# Fitting a minibinder to FlgN

A binder at this site has to cover a long helical surface where hydrophobic side chains lie among acidic, basic and amide groups. Burying the first kind without stranding a charge is the chemical problem. The target is FlgN from Halanaerobiaceae, and the binder is a 77-residue, two-helix design. Nothing here rests on measurement: every structure and outcome is a computed prediction.

Target sequence: MNNKENSFKKVIDLLEEKKELLVELLHLSQYHEEFCREERFNKLNRLIKSQSLRIDKLKKLDKKIDSISSGKKELAKLTKLFNPSAQDISSFTAQKEEIDSLLLELYKIDQKNQEIVSDKYQSLKKKVLDINHAKRVRNVYIKKLGKTCGFFVDRREKLRLKKG

Starting binder: MSRRRRRRRRRRDLDDELEERFARLERAFRRSAALHVDIIKFLYRVLRGAAGSGRSRSDLQRDLRREFERMLRELEE

In silico complex, binder last:
Amino acid sequence: MNNKENSFKKVIDLLEEKKELLVELLHLSQYHEEFCREERFNKLNRLIKSQSLRIDKLKKLDKKIDSISSGKKELAKLTKLFNPSAQDISSFTAQKEEIDSLLLELYKIDQKNQEIVSDKYQSLKKKVLDINHAKRVRNVYIKKLGKTCGFFVDRREKLRLKKG
Amino acid sequence: MSRRRRRRRRRRDLDDELEERFARLERAFRRSAALHVDIIKFLYRVLRGAAGSGRSRSDLQRDLRREFERMLRELEE
Repeated sequence: MNNKENSFKKVIDLLEEKKELLVELLHLSQYHEEFCREERFNKLNRLIKSQSLRIDKLKKLDKKIDSISSGKKELAKLTKLFNPSAQDISSFTAQKEEIDSLLLELYKIDQKNQEIVSDKYQSLKKKVLDINHAKRVRNVYIKKLGKTCGFFVDRREKLRLKKG
Repeated sequence: MSRRRRRRRRRRDLDDELEERFARLERAFRRSAALHVDIIKFLYRVLRGAAGSGRSRSDLQRDLRREFERMLRELEE
């Protein structure tokens, strides 16, 4: 039974690693608002990339846990499979409760961060569109002046041919 | 030559700075949307596969289901 006891202890260790990754992910998530407000978009891009890497690690970690636990997630089924000590059951339960709390926090901060980045994106997009529209209006006006003064346009063209 | 340099300087001052800021933010926006999808899919998979207890977990599962279904509708459109 050393193999089964060691396997359940490995699940507990993997849950601790999962908790640590979630804490890291939540810490990173706290900076979205600041980096958006200060328009530090290169830092925001690196921050989001770091968060994506943590999600990838969490997915791989969950696959490891599923492999050891044969896909079983319920404590009653894990107890039957591994026959763990009362102390190990207590550790597993404590880790699961902390992880559930962290998952709820992750959901809440993710919703807030998506709004923050989306709002900033729409705001800057509007500024770009307004500036490009003003440029098109100005360019139309310049073209009308050029057509009205077509004589000067033709003279400038003839002057460039002098370089030939 | 001085007319070309004045037009080039004006374009550089306005177009380049604005385009760089917008490009950085647009990249961040796309990455944020992808990260959001990854986070919601991760949370849904984790909570769907485990029997939960307590009110907070049930509330989260309901919210995630709504969010996941909304994301699927947006992808179909």

Each mutant is made from the current lead and compared with it, and its substitutions carry forward only if it improves on that lead. Residues belong to the binder unless marked as the target's.

## Mutant 1

Problem: Which way does affinity move with leucine in place of Arg24, glutamine in place of Arg27 and glutamine in place of Phe42, all in helix 1?

Solution: Upward, by prediction, so this becomes the current lead. Leu24 keeps the contacts with target Asn42 and Asn45, and Gln27 adds a hydrogen bond to the latter. Gln42 gives up target Leu58 but hydrogen-bonds to target Asp62. Better polar pairing may help, although the pose also shifts and no substitution is isolated.

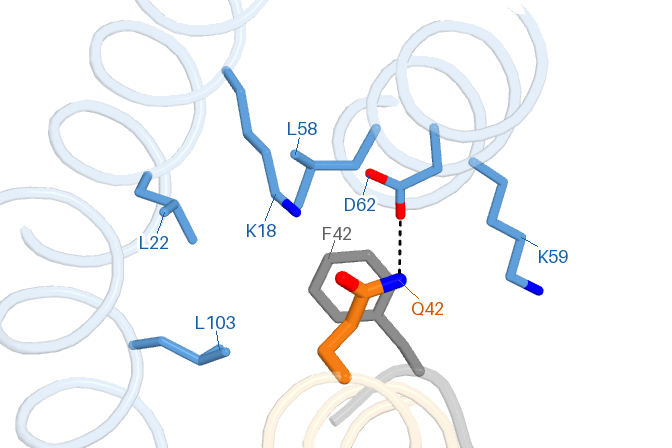
Glutamine in place of Phe42 near target Leu58, Asp62 and Leu103, with the old side chain gray, the new one orange and target residues blue. Only one of the repeated predictions is pictured each time, with dashes for its possible hydrogen bonds; the text follows the consensus of the predictions, so the two can differ.

## Mutant 2

Problem: Would you keep serine in place of His36, phenylalanine in place of Gln42 and alanine in place of Val46, along helix 1?

Solution: Either way; predicted binding hardly shifts. Ser36 touches less of the target but still hydrogen-bonds to its Asp110. Phe42 exchanges a hydrogen bond for packing against target Ile55 and Leu58, while position 46 stays peripheral. Losses and gains may cancel.

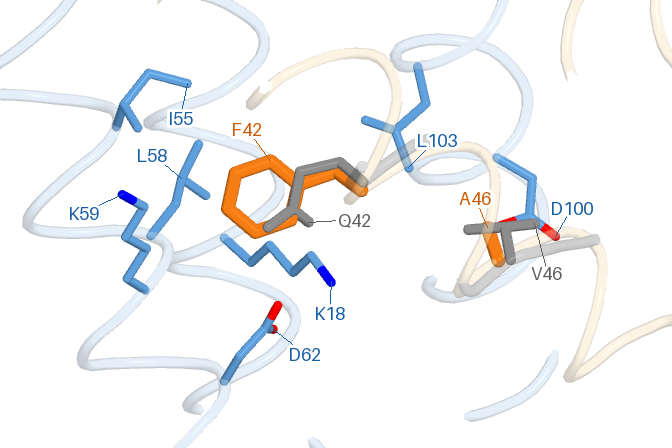
Phenylalanine in place of Gln42 and alanine in place of Val46, near target Leu58, Asp62 and Leu103.

## Mutant 3

Problem: Would alanine in place of Leu25, methionine in place of Gln27 and valine in place of Ile39 compromise helix 1's hold?

Solution: Unlikely; the modelled hold stays about the same. Ala25 retains only target Phe41, Met27 loses the hydrogen bond to target Asn45, and Val39 still meets target Leu106 and Tyr107. New hydrogen bonds to target Gln114 may compensate.

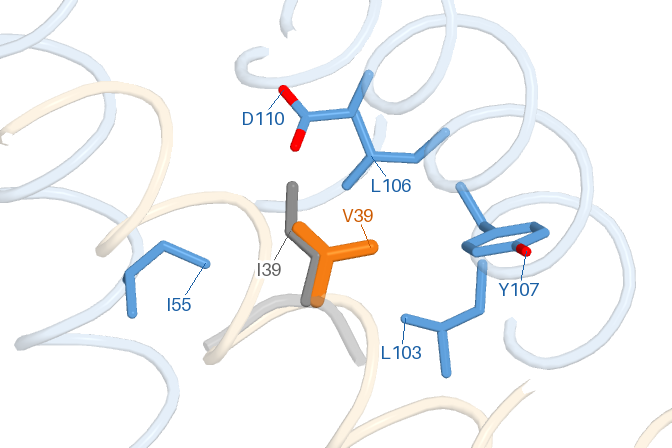
Valine in place of Ile39, beside target Leu106, Tyr107 and Asp110.

## Mutant 4

Problem: Where does affinity go with tryptophan in place of Phe29 and aspartate in place of Gly49 in helix 1, plus glutamate in place of Arg70 in helix 2?

Solution: Essentially nowhere, in the model. The larger ring at 29 finds the same partners, target Ser118 and Tyr121. Asp49 reaches target Lys73, and position 70 has no lasting contact before or after.

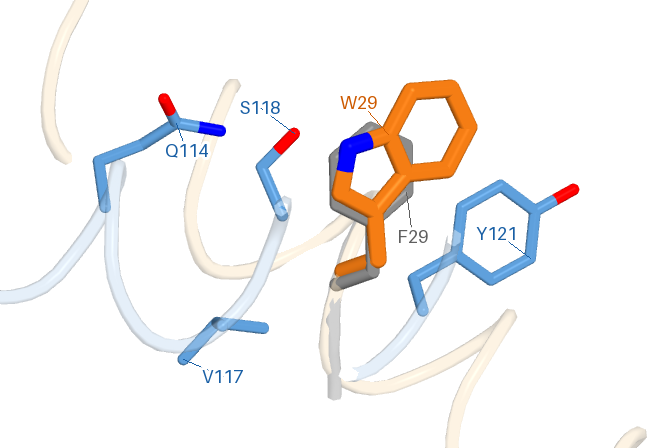
Tryptophan in place of Phe29, beside target Ser118 and Tyr121.

## Mutant 5

Problem: Keep or drop leucine in place of Phe22 and tyrosine in place of His36 in helix 1, with leucine in place of Met71 in helix 2?

Solution: Either way; computed binding is similar. Leu22 covers the same patch around target Leu124 and Val128, suggesting that a ring is optional. Tyr36 keeps its neighbors but loses the hydrogen bond to target Asp110. Leu71 still touches target Gln114.

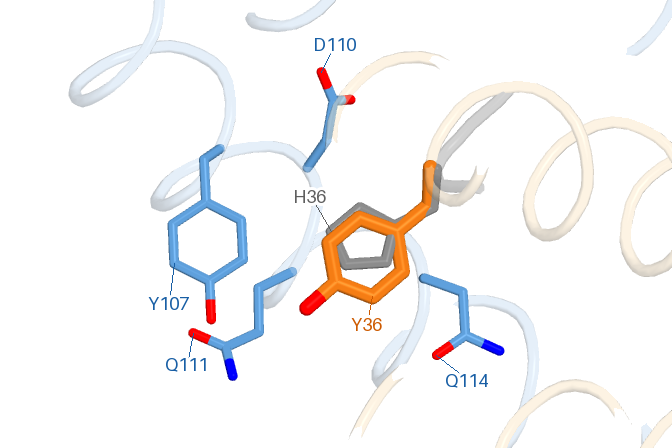
Tyrosine in place of His36, among target Tyr107, Asp110, Gln111 and Gln114.

## Mutant 6

Problem: Would aspartate in place of Arg21 and valine in place of Leu25 in helix 1, with asparagine in place of Glu67 in helix 2, compromise the hold?

Solution: Unlikely; the hold is predicted to tighten, and this becomes the current lead. Asp21 turns a salt bridge with target Glu39 into a like-charge encounter, yet it and Leu24 now reach target Phe41. Val25 keeps leucine's partners, and Asn67 retains only a hydrogen bond to target Tyr107. Added packing may outweigh the polar losses, but the contacts do not settle this.

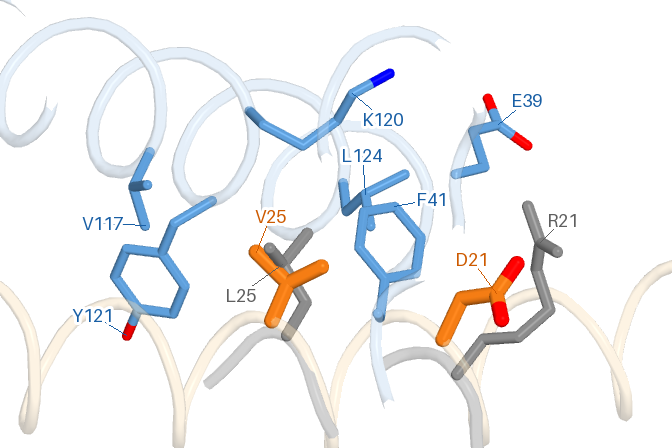
Valine in place of Leu25 and aspartate in place of Arg21, near target Glu39, Phe41 and Tyr121.

## Mutant 7

Problem: Which way does affinity move with isoleucine in place of Glu19 and alanine in place of Gly49 in helix 1, plus tyrosine in place of Met71 in helix 2?

Solution: Downward, by prediction. Ile19 gains target Val128, Ala49 settles against target Lys73, and Tyr71 keeps target Gln114. These contacts do not explain the decline, though Arg70 loses its hydrogen bond to that glutamine.

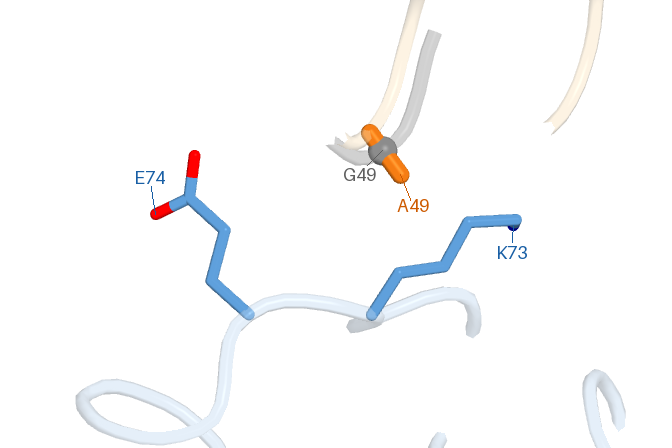
Alanine in place of Gly49, near target Lys73 and Glu74.

## Mutant 8

Problem: Would you keep tyrosine in place of Phe29 and phenylalanine in place of Leu35 in helix 1, with valine in place of Leu64 in helix 2?

Solution: Drop them; predicted binding suffers. All retain their partners, and Phe35 adds target Leu25. The ring might crowd its site, or the shorter Val64 might cover target Tyr107 less well, but the contacts leave the cause open.

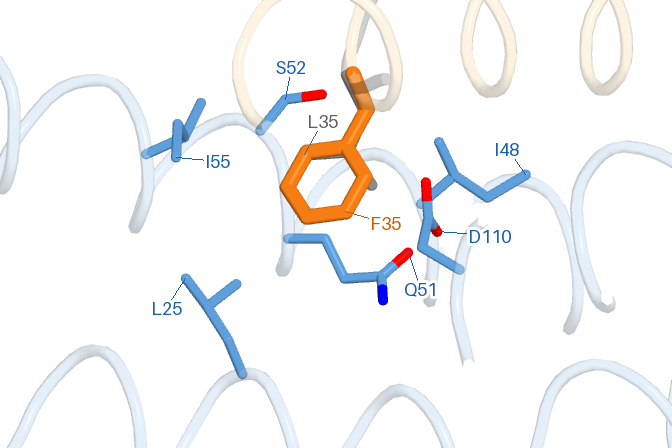
Phenylalanine in place of Leu35, among target Leu25, Gln51, Ile55 and Asp110.

## Mutant 9

Problem: Would glutamate in place of Ile39, serine in place of Arg45 and tyrosine in place of Arg48 compromise helix 1's hold?

Solution: Yes, severely in the model, and the pose shifts. Glu39 abandons target Leu106 and Tyr107 and brings negative charge close to target Asp110. Ser45 forfeits salt bridges to target Asp62 and Asp66. Either could be costly, whereas position 48 has no stable partner in either form.

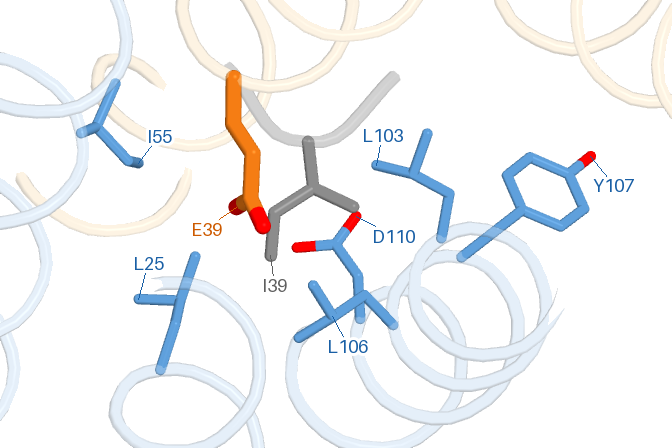
Glutamate in place of Ile39, near target Leu106, Tyr107 and Asp110.

## Mutant 10

Problem: Where does affinity go with tyrosine in place of Leu18 in helix 1, plus glutamate in place of Leu64 and aspartate in place of Asn67 in helix 2?

Solution: Downward, as computed. Tyr18 loses target Val128. Both new carboxylates let go of target Tyr107, as does Asp63, so a loosened helix 2 is a plausible cause.

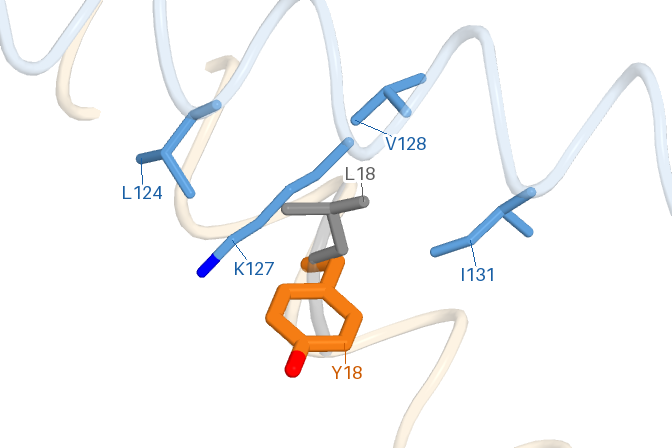
Tyrosine in place of Leu18, near target Lys127, Val128 and Ile131.

## Mutant 11

Problem: Keep or drop glutamate in place of Ala28 and valine in place of Gln42 in helix 1, with aspartate in place of Glu74 in helix 2?

Solution: Drop them; predicted binding suffers badly, and the binder cannot be placed reliably. In the current lead, Ala28 nestles against target Leu44, where a long, charged side chain may not fit. Gln42 and Glu74 hydrogen-bond to target Asp62 and Gln114, respectively, so their replacement could also matter.

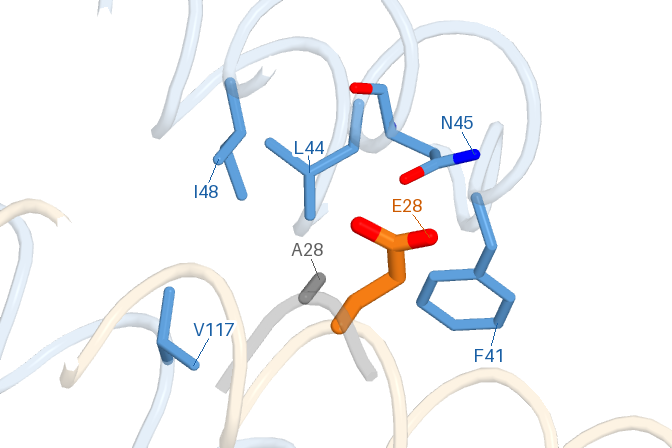
Glutamate in place of Ala28, with target Phe41, Leu44, Asn45 and Ile48.

## Mutant 12

Problem: Would isoleucine in place of Leu24, tryptophan in place of Glu26 and glutamine in place of Arg31 compromise helix 1's hold?

Solution: Unlikely; the predicted hold is much the same. Ile24 keeps leucine's contacts, and Trp26 meets only target Tyr121, as glutamate does. Gln31 still hydrogen-bonds to target Asn45 and removes a positive charge near target Lys49, without net benefit.

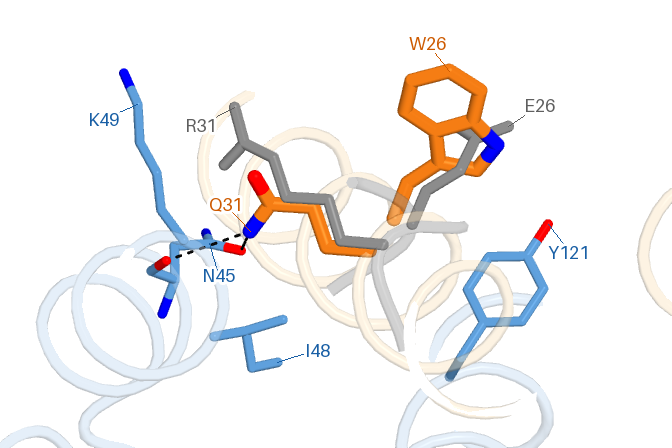
Glutamine in place of Arg31 and tryptophan in place of Glu26, near target Asn45, Lys49 and Tyr121.

## Mutant 13

Problem: Which way does affinity move with glutamine in place of Ala50 in the loop, plus alanine in place of Leu60 and leucine in place of Met71 in helix 2?

Solution: Downward, in the model. Positions 50 and 60 lose faint target contacts, Leu71 keeps target Gln114, and Asp63 loses its hydrogen bond to target Tyr107. Leu60 may help seat helix 2, though this is only an inference.

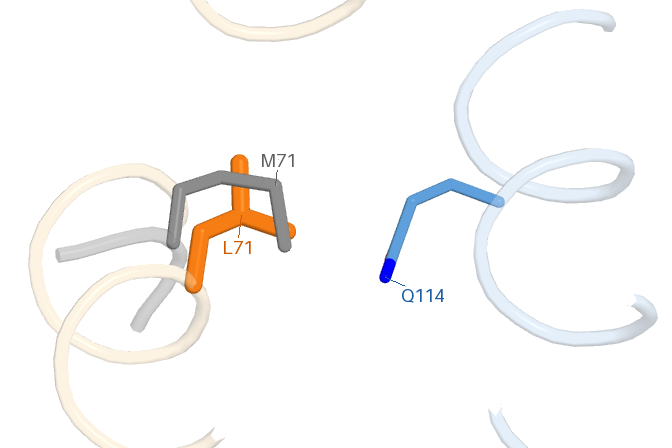
Leucine in place of Met71, beside target Gln114.

## Mutant 14

Problem: Would you keep isoleucine in place of Leu18, phenylalanine in place of Arg31 and methionine in place of Leu43, along helix 1?

Solution: Either way; modelled binding barely moves. Ile18 loses target Val128, and Phe31 trades the hydrogen bond to target Asn45 for packing against target Lys49. Flexible Met43 adds target Leu104 to its hydrophobic neighbors, perhaps evening the balance.

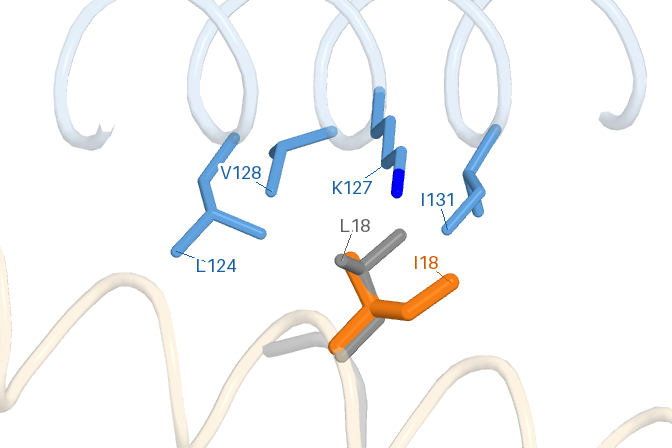
Isoleucine in place of Leu18, near target Lys127, Val128 and Ile131.

## Mutant 15

Problem: Would glutamate in place of Asp21 and arginine in place of Gln42 in helix 1, with leucine in place of Met71 in helix 2, compromise the hold?

Solution: Unlikely; the computed hold is about level. Glu21 reaches target Leu124 but remains near the like charge of target Glu39. Arg42 turns the hydrogen bond with target Asp62 into a salt bridge, whose benefit may be offset by shedding water. Leu71 again keeps target Gln114.

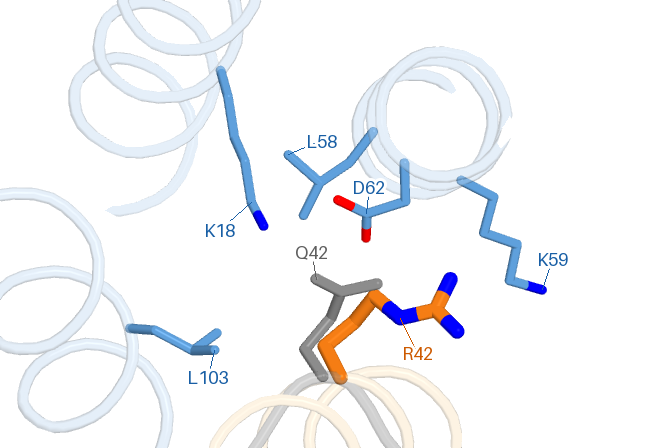
Arginine in place of Gln42, beside target Leu58, Asp62 and Leu103.

## Mutant 16

Problem: Where does affinity go with aspartate in place of Glu26 and tyrosine in place of Leu43 in helix 1, plus tryptophan in place of Leu64 in helix 2?

Solution: Downward, by prediction. Asp26 keeps target Tyr121 and Tyr43 adds target Leu104, but Trp64 only grazes target Tyr107. Gln42 also leaves target Leu58 and Leu103, suggesting that the bulky rings disturb the fit.

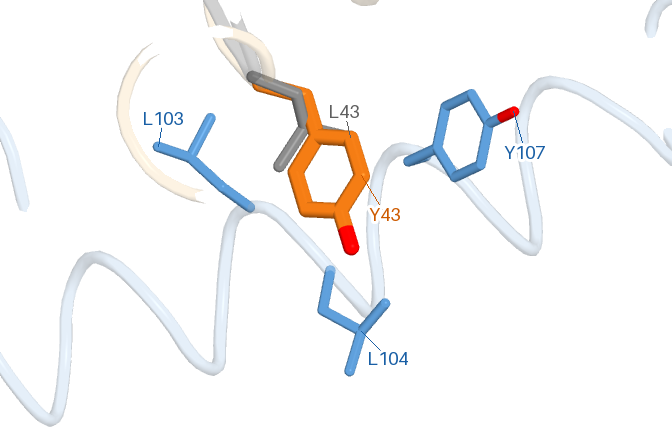
Tyrosine in place of Leu43, among target Leu103, Leu104 and Tyr107.

## Mutant 17

Problem: Keep or drop tyrosine in place of His36 and histidine in place of Val46 in helix 1, with methionine in place of Leu60 in helix 2?

Solution: Drop them; predicted binding suffers. Tyr36 loses the hydrogen bond to target Asp110, although mutant 5 tolerates that. His46 gains hydrogen bonds to target Lys96 and Asp100, and Met60 stays marginal. The contacts identify no clear cause.

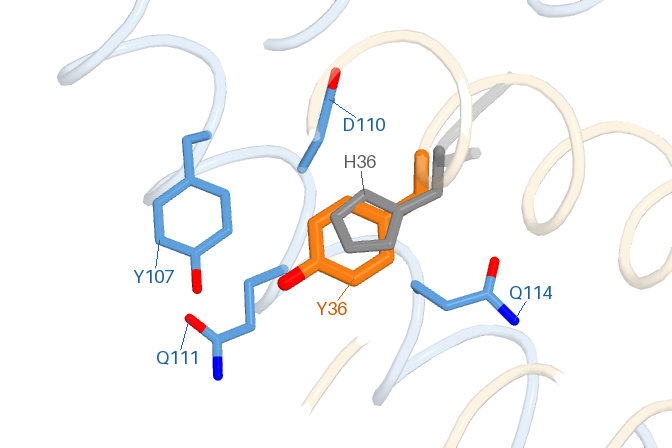
Tyrosine in place of His36, beside target Tyr107, Asp110, Gln111 and Gln114.

## What the target wants

The best design is mutant 6, which adds Asp21, Val25 and Asn67 to the Leu24, Gln27 and Gln42 of mutant 1. It is predicted to bind better than the starting design, with a confidently modelled interface.

Final binder: MSRRRRRRRRRRDLDDELEEDFALVEQAFRRSAALHVDIIKQLYRVLRGAAGSGRSRSDLQRDLRRNFERMLRELEE

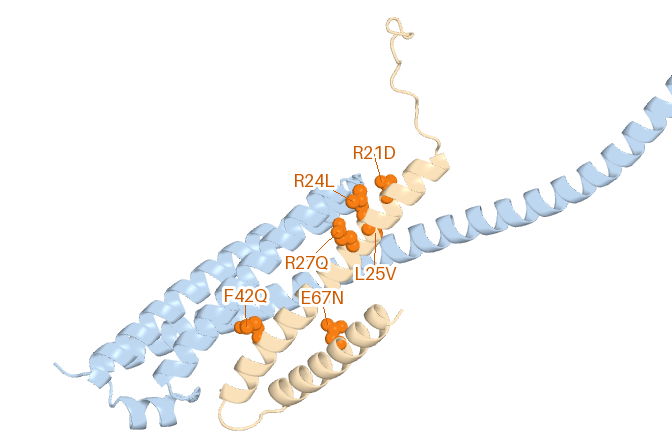
The final complex, with the target pale blue, the binder pale orange and side chains that differ from the start as orange spheres.

Because substitutions always come in groups, single-position preferences are inferences. The predictions favor a hydrophobic stripe along helix 1: positions 18, 22, 24, 25 and 29 against target Phe41, Tyr121, Leu124 and Val128, then aliphatic residues at 35, 39 and 43 against target Ile55, Leu103, Leu106 and Tyr107. A small residue appears to suit position 28.

They also favor Arg45 facing target Asp62 and Asp66, while position 42 accepts glutamine, arginine or phenylalanine. On helix 2, they favor leucine at 60 and 64, with hydrogen bonds from 63 and 67 to target Tyr107. They argue against acidic residues at 28, 39 and 64, and against added bulk at 35, 43 and 64.